Interviewer: The target is a DUF4180 domain-containing protein from Clostridium, and the site is a mostly helical surface with adjoining loops.

Its sequence is: MKYNVVEKLNKKYLEFNGASNEQIKSEQDSLDIISSCWESDVYNVLLHEEILSDDFFNLRTKLAGMILQKFINYRIKMVIVLNNEDRVNDRFREMMLESNKGKALGVFMDKSEAENWLLDIK

The starting minibinder, 69 residues long, is: MKRKRKRGHGDEDLEEEFREVEEELERNPNVPDSLIRAFRRFRRNYGLMSEEDRRFFLRFVRRKLRRAQ

Predicted structure:
């Protein structure tokens, strides 16, 4: 899965967008992101919604929870940038509001806000 | 009820594959530094990884090694 290394205020993250037309459809697919982190020695990741399957945004599949737990175990901080608020239902929205208060997963519409949360920029 | 203390045939194959990959990384001068770093992280995390995750990362490393020559 293709990614860019982005630097902002002397901090780095990996950006994954839809350029390669690949998606994360399973917990196993998330290991591509972990591999990229290990190759680059960068452990902050920004995921555009295009690389995440519909199953990720459906909490009944448990895919988001499984991927989040895996990233916590591998010490990877993740933020998601949504293009459209309608991509998520009310249950996912409730989870994202609570998750944004923590340090492991953030979900935002605005890329600059996502970057600031990811990199601890005030 | 299946006995889980037996690691199964797949576990021993996985450990052998790990050693083979480790040896190739040590002797192959064409291996990119990024792959060596990735393998070191993999080795550090090996004990907490599931068997499925271990298999995935060994396949990842082998794929990269084939592209290195």
């Amino acid at each position: 899965m293709k990614y860019n290394v982005v630097e902002k205020l002397n901090k780095k993250y990996l950006e994954f967008n839809g350029a390669s037309n690949e998606q994360i459809k399973s917990e196993q697919d998330s290991l591509d992101i972990i591999s990229s982190c290990w190759e680059s020695d960068v452990y902050n990741v920004l995921l555009h919604e295009e690389i995440l399957s519909d199953d990720f945004f459906n909490l009944r599949t448990k895919l988001a929870g499984m991927i989040l737990q895996k990233f916590i175990n591998y010490r990877i901080k993740m933020v998601i940038v949504l293009n459209n608020e309608d991509r998520v239902n009310d249950r996912f929205r409730e989870m994202m509001l609570e998750s944004n208060k923590g340090k492991a997963l953030g979900v935002f519409m605005d890329k600059s806000e996502a970057e600031n949360w990811l990199l601890d920029i005030k | 009820m299946k006995r889980k203390r037996k690691r199964g045939h797949g576990d021993e194959d996985l450990e052998e594959e790990f050693r083979e990959v480790e040896e190739e990384l040590e002797r192959n001068p064409n291996v990119p530094d990024s792959l060596i770093r990735a393998f070191r992280r993999f080795r550090r995390n090996y004990g907490l990884m599931s068997e499925e995750d271990r298999r995935f990362f060994l396949r990842f490393v082998r794929r990269k090694l084939r592209r290195a020559q």

How do they meet?

Designer: The binder's second and third helices lie against target L31, S35, W38 and Y74, with charged target residues such as E39 and K70 nearby. All structures and binding outcomes here are computed predictions, not experimental observations.

Interviewer: Each variant is compared with the best design so far, the parent. What does R41L, in helix 2, do?

Designer: It is predicted to bind far worse. Binder R41 rests on target W38, forms a salt bridge with D41 and hydrogen-bonds to Y43. Leucine can make neither polar contact, but the variant cannot be placed reliably, so the cause is uncertain.

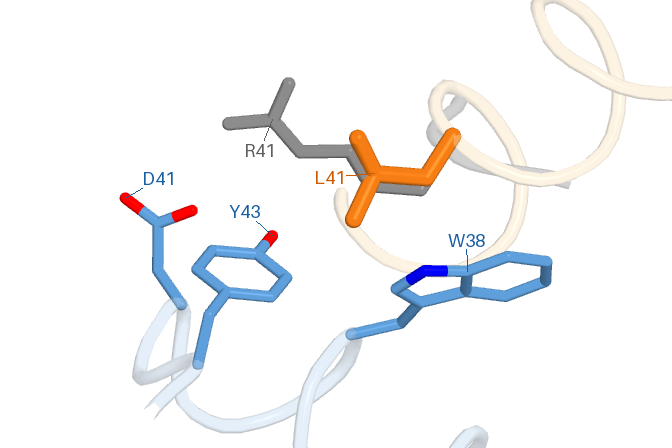
R41L overlaid on the parent's pose near target W38, D41 and Y43, with the old side chain gray, the new one orange and target residues blue. Only one of the repeated predictions is pictured each time, with dashes for its possible hydrogen bonds; a bond that most other predictions lack is treated as absent in the text.

Interviewer: What about A38I, M49V and F60K together?

Designer: The predicted effect is strongly negative. Binder positions 38, in helix 2, and 49, in the following loop, both lose target W38. In helix 3, K60 trades contact with target E39 for a salt bridge to D32. Reduced cover of the tryptophan may matter, though no change is isolated.

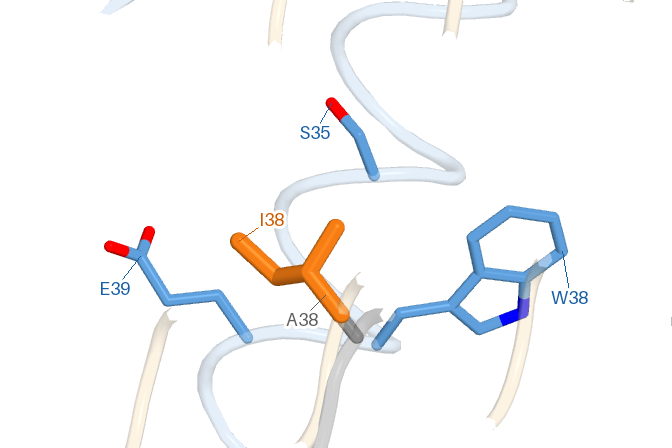
A38I with target S35, W38 and E39.

Interviewer: And R37V, in helix 2?

Designer: That variant is a much poorer predicted binder. Arginine donates a hydrogen bond to the backbone of target E39, whereas valine only grazes target W38. Its side chain has no donor, which probably explains the loss.

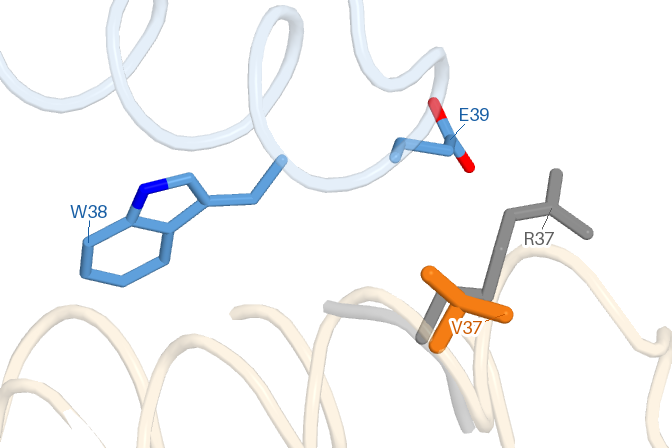
R37V with target W38 and E39.

Interviewer: How does R41L fare alongside D53E and F57L in helix 3?

Designer: The set is computed to be highly unfavorable. L41 abandons target W38, D41 and Y43 for R75. E53 keeps the salt bridge to target K70 but loses the hydrogen bond to Y74, and L57 loses target S35. Binder R44 also ends up near target R75, where like charges may repel.

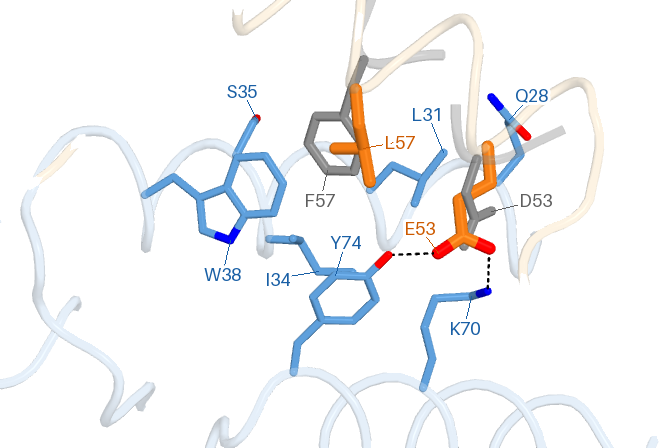
D53E and F57L with target L31, S35, W38, K70 and Y74.

Interviewer: What happens with E52S, in helix 3?

Designer: It is predicted to bind better and becomes the parent. Glutamate hardly reaches target Q28, while the serine variant makes a backbone hydrogen bond with it. The smaller, neutral side chain may allow a closer approach.

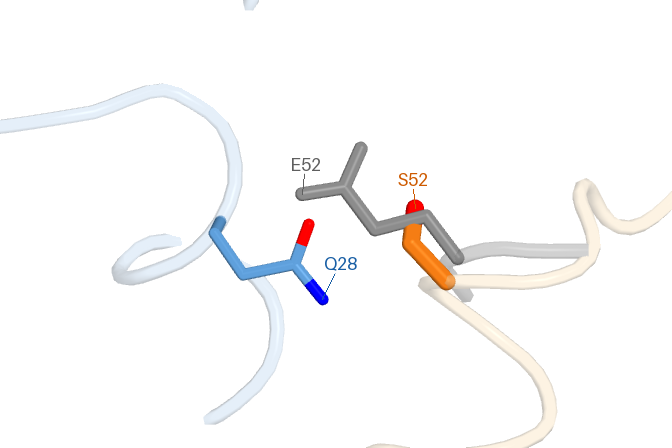
E52S with target Q28.

Interviewer: And R41F with N45A, both in helix 2?

Designer: The predicted effect is very negative, with no dependable bound arrangement. Phenylalanine cannot reproduce arginine's polar contacts with target D41 and Y43, and alanine offers less surface where N45 meets target W38 and Y74. Either could contribute.

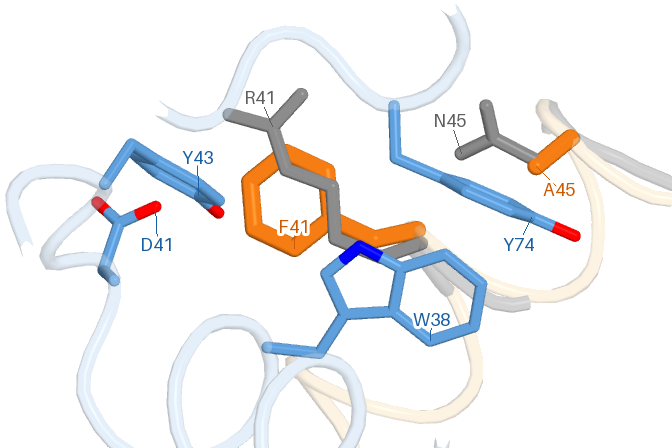
R41F and N45A overlaid on the parent's pose, with target W38, D41, Y43 and Y74.

Interviewer: What about F42Y, D53H and F60L?

Designer: This variant is predicted to bind far worse, and its placement is uncertain too. In the parent, F42 touches target W38, F60 lies on target S35 and E39, and D53 links target K70 and Y74. Removing the negative charge beside that lysine is one plausible cause.

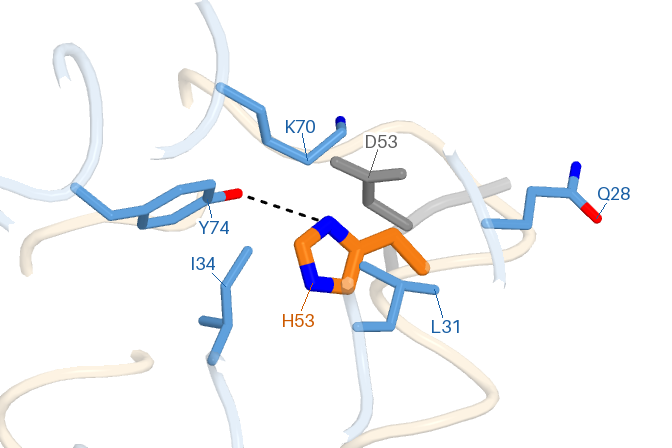
D53H with target L31, K70 and Y74.

Interviewer: How about R41K with N45F?

Designer: The pair is computed to be favorable, and both changes carry forward. K41 still lies against target W38 and Y43, although the salt bridge and hydrogen bond disappear, so those are dispensable here. F45 keeps target W38 and Y74 and adds R75. An aromatic ring plausibly suits this aromatic patch, but the credit belongs to the pair.

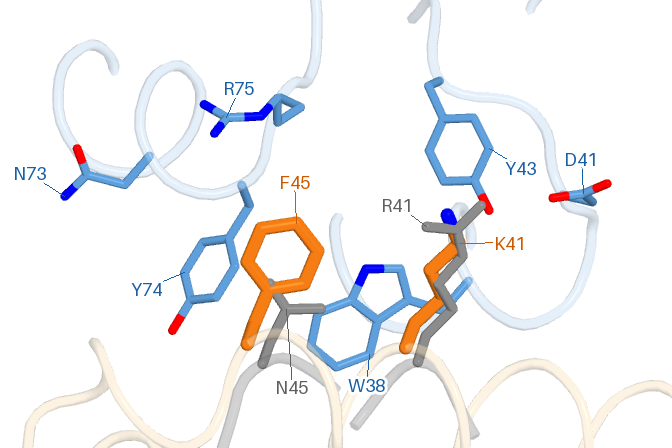
R41K and N45F with target W38, D41, Y43, Y74 and R75.

Interviewer: What do D53N, F56Y and F60D do in helix 3?

Designer: They give a far poorer predicted binder with no trustworthy pose. N53 removes the charge facing target K70, Y56 adds a hydroxyl where F56 meets target L31 and D32, and D60 puts an acid near target E39. Mismatched charges may be responsible.

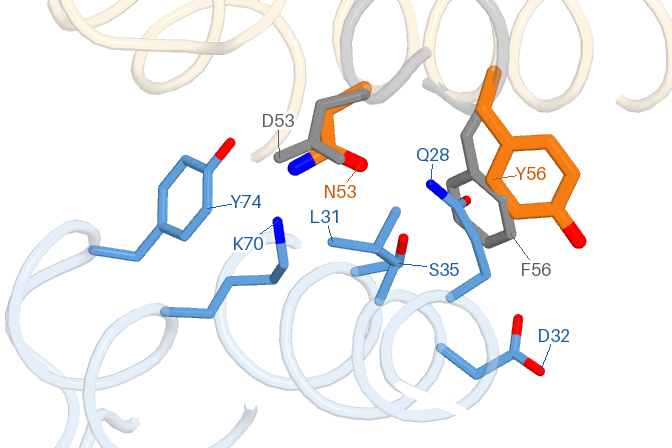
F56Y and D53N overlaid on the parent's pose, with target L31, D32, K70 and Y74.

Interviewer: And A38L, R44E and F60K?

Designer: The predicted effect is positive, making this the new parent. L38 keeps target W38 and E39 and also reaches S35. Position 44 in helix 2, previously without a stable partner, now forms a salt bridge with target R75, and K60 forms one with target D32. Binder F42 largely loses target W38. F60K also appears in the much poorer A38I variant, so its salt bridge alone guarantees nothing.

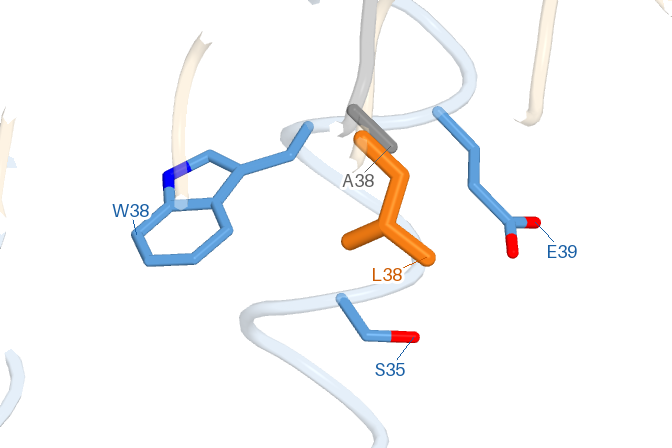
A38L with target S35, W38 and E39.

Interviewer: What about V21I, in helix 1?

Designer: Predicted binding is about the same, so the parent stays. Neither side chain makes lasting contact with the target.

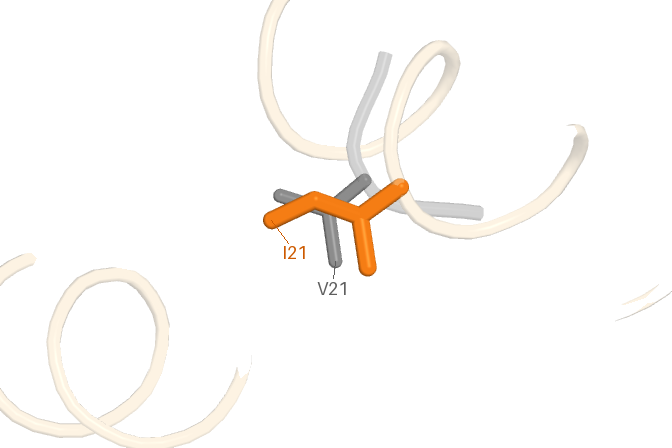
V21I, with no target residue near enough to draw.

Interviewer: And K64H, in helix 3?

Designer: The predicted effect is neutral, and lysine stays. A hydrogen bond to target E39 replaces the salt bridge, suggesting that a polar partner can suffice there.

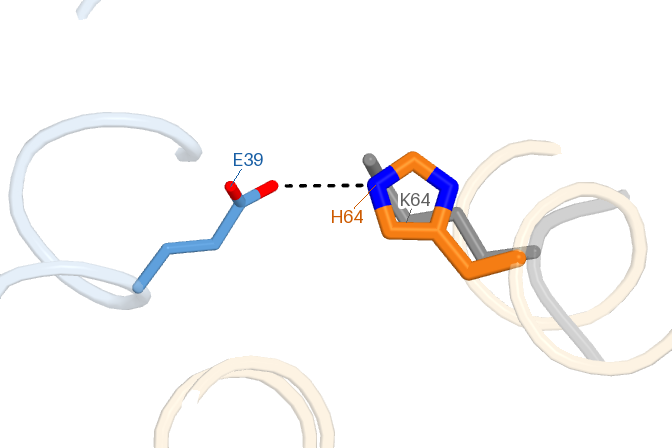
K64H with target E39.

Interviewer: What does I36H do in helix 2?

Designer: It is predicted to bind about as well and is not kept. Neither residue engages the target steadily, despite belonging to an interface helix.

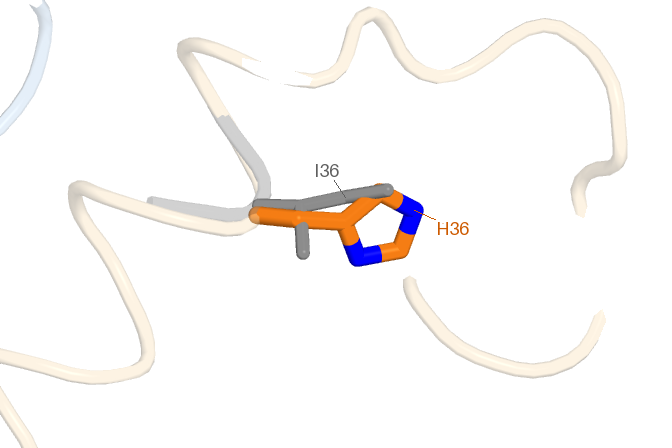
I36H, with no target residue close enough to show.

Interviewer: How do L38Y, F42V and K64T fare?

Designer: Together they are computed to be unfavorable. Y38 gains a hydrogen bond to target S35, and V42 settles against target W38. However, T64 and binder S34 both lose target E39, and binder F57 loses target S35. Threonine may be too short to reach the glutamate.

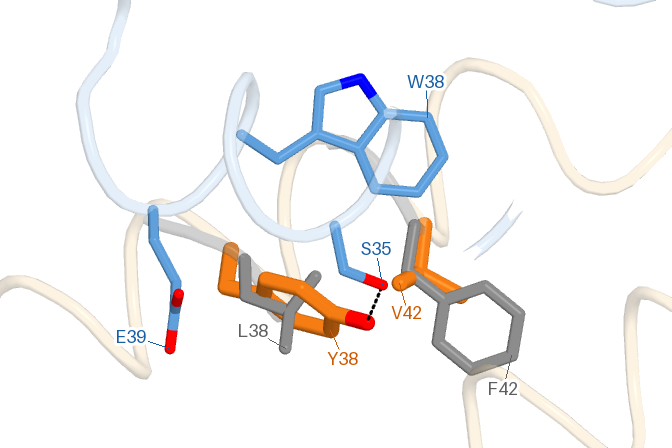
L38Y and F42V with target S35, W38 and E39.

Interviewer: What about G8A, R37N and F42V?

Designer: Predicted binding is essentially unchanged, and the parent stands. Loop position 8 has no stable target contact, and V42 again meets target W38. N37 preserves the hydrogen bond to target E39's backbone, supporting the idea that valine's problem at 37 is the missing donor.

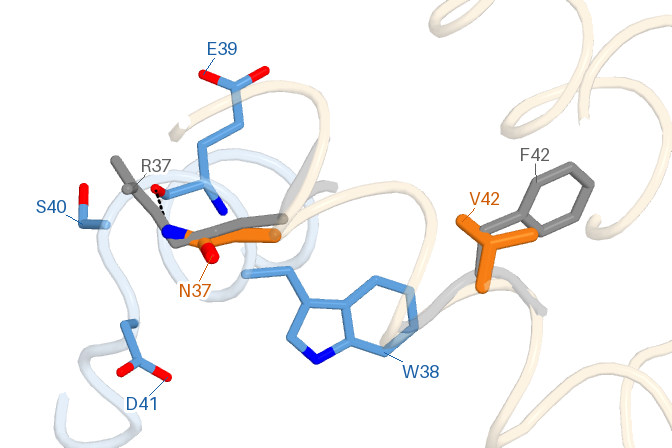
R37N and F42V with target W38, E39, S40 and D41.

Interviewer: And S34E, L38V and D53T?

Designer: That variant is predicted to bind much worse. E34, in helix 2, sets an acid against target E39, and V38 no longer reaches target S35. T53 retains target L31 but loses K70 and Y74. Every variant replacing D53 fares badly, which suggests it matters, though each carries other changes.

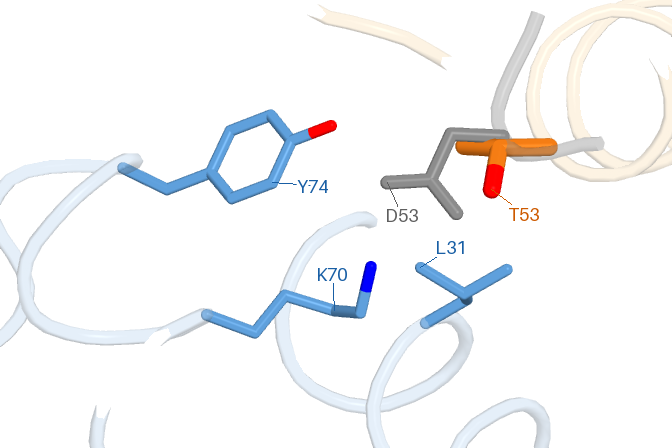
D53T with target L31, K70 and Y74.

Interviewer: What comes of L25I, L38A and K60Y?

Designer: It is a comparable predicted binder and is not adopted. Position 25, in helix 1, stays off the interface. A38 loses target S35, while Y60 exchanges the bridge to target D32 for packing and a hydrogen bond with E39. Gains and losses may cancel.

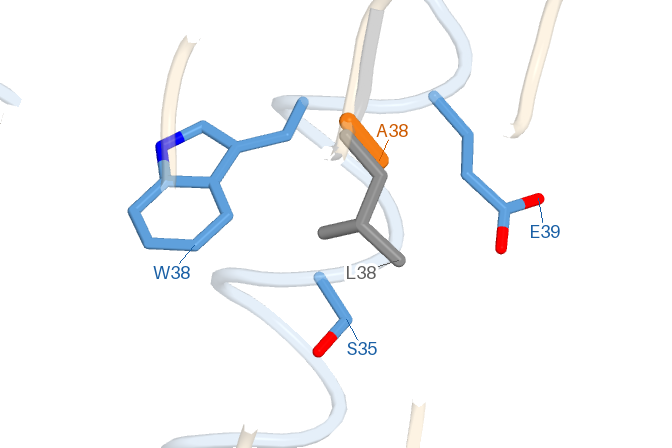
L38A with target S35, W38 and E39.

Interviewer: And S34R, F45K and F56G?

Designer: The predicted effect is negative. R34 gains a salt bridge to target E39, but K45 loses target Y74 and R75, and G56 gives up most of the packing on target L31 and D32. Losing both rings probably outweighs the new charge pair, and glycine may also weaken the helix.

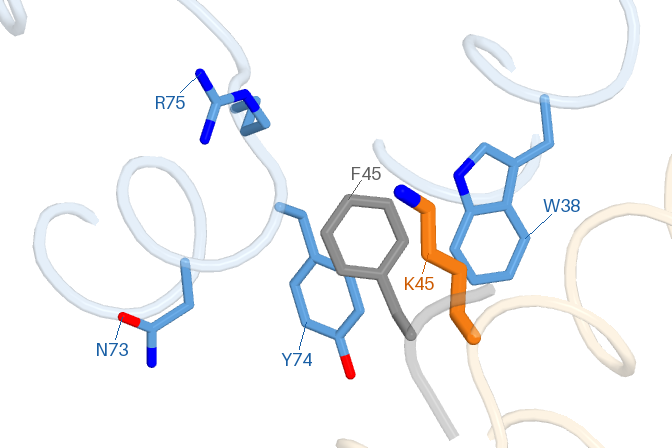
F45K with target W38, N73, Y74 and R75.

Interviewer: Which design is best overall?

Designer: The one carrying A38L, R41K, R44E, N45F, E52S and F60K. It is predicted to bind far better than the start, with a confidently modelled interface.

Its sequence is: MKRKRKRGHGDEDLEEEFREVEEELERNPNVPDSLIRLFRKFREFYGLMSESDRRFFLRKVRRKLRRAQ

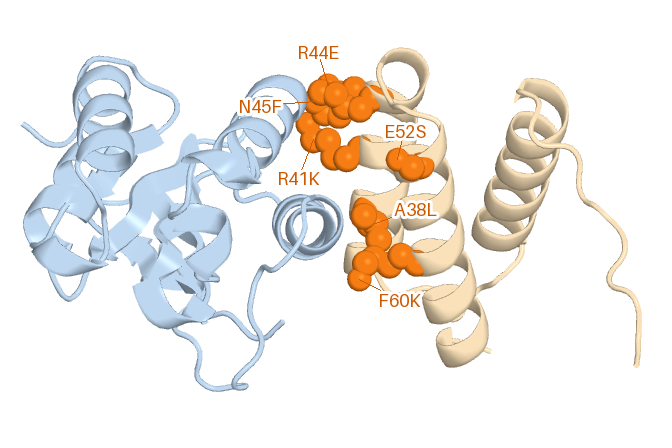
The final complex, with the target pale blue, the binder pale orange and side chains that differ from the start as orange spheres.

Interviewer: So what does this target want from a binder?

Designer: The predictions favor nonpolar cover over target W38, Y74 and L31, supplied by binder L38, F45, M49, F56 and F57, with a long, positively charged side chain at binder position 41. Around that center they favor complementary charges: binder D53 and E44 facing target K70 and R75, and binder K60 and K64 facing target D32 and E39. Histidine is tolerated at 64, as is tyrosine at 60 alongside other changes. They also favor a hydrogen-bond donor at binder position 37 and a small serine at 52.

They argue against leucine at 41 and valine at 37. With less certainty, because those changes come in groups, they also argue against replacing D53, removing the rings at 45 and 56, or placing acids beside target E39.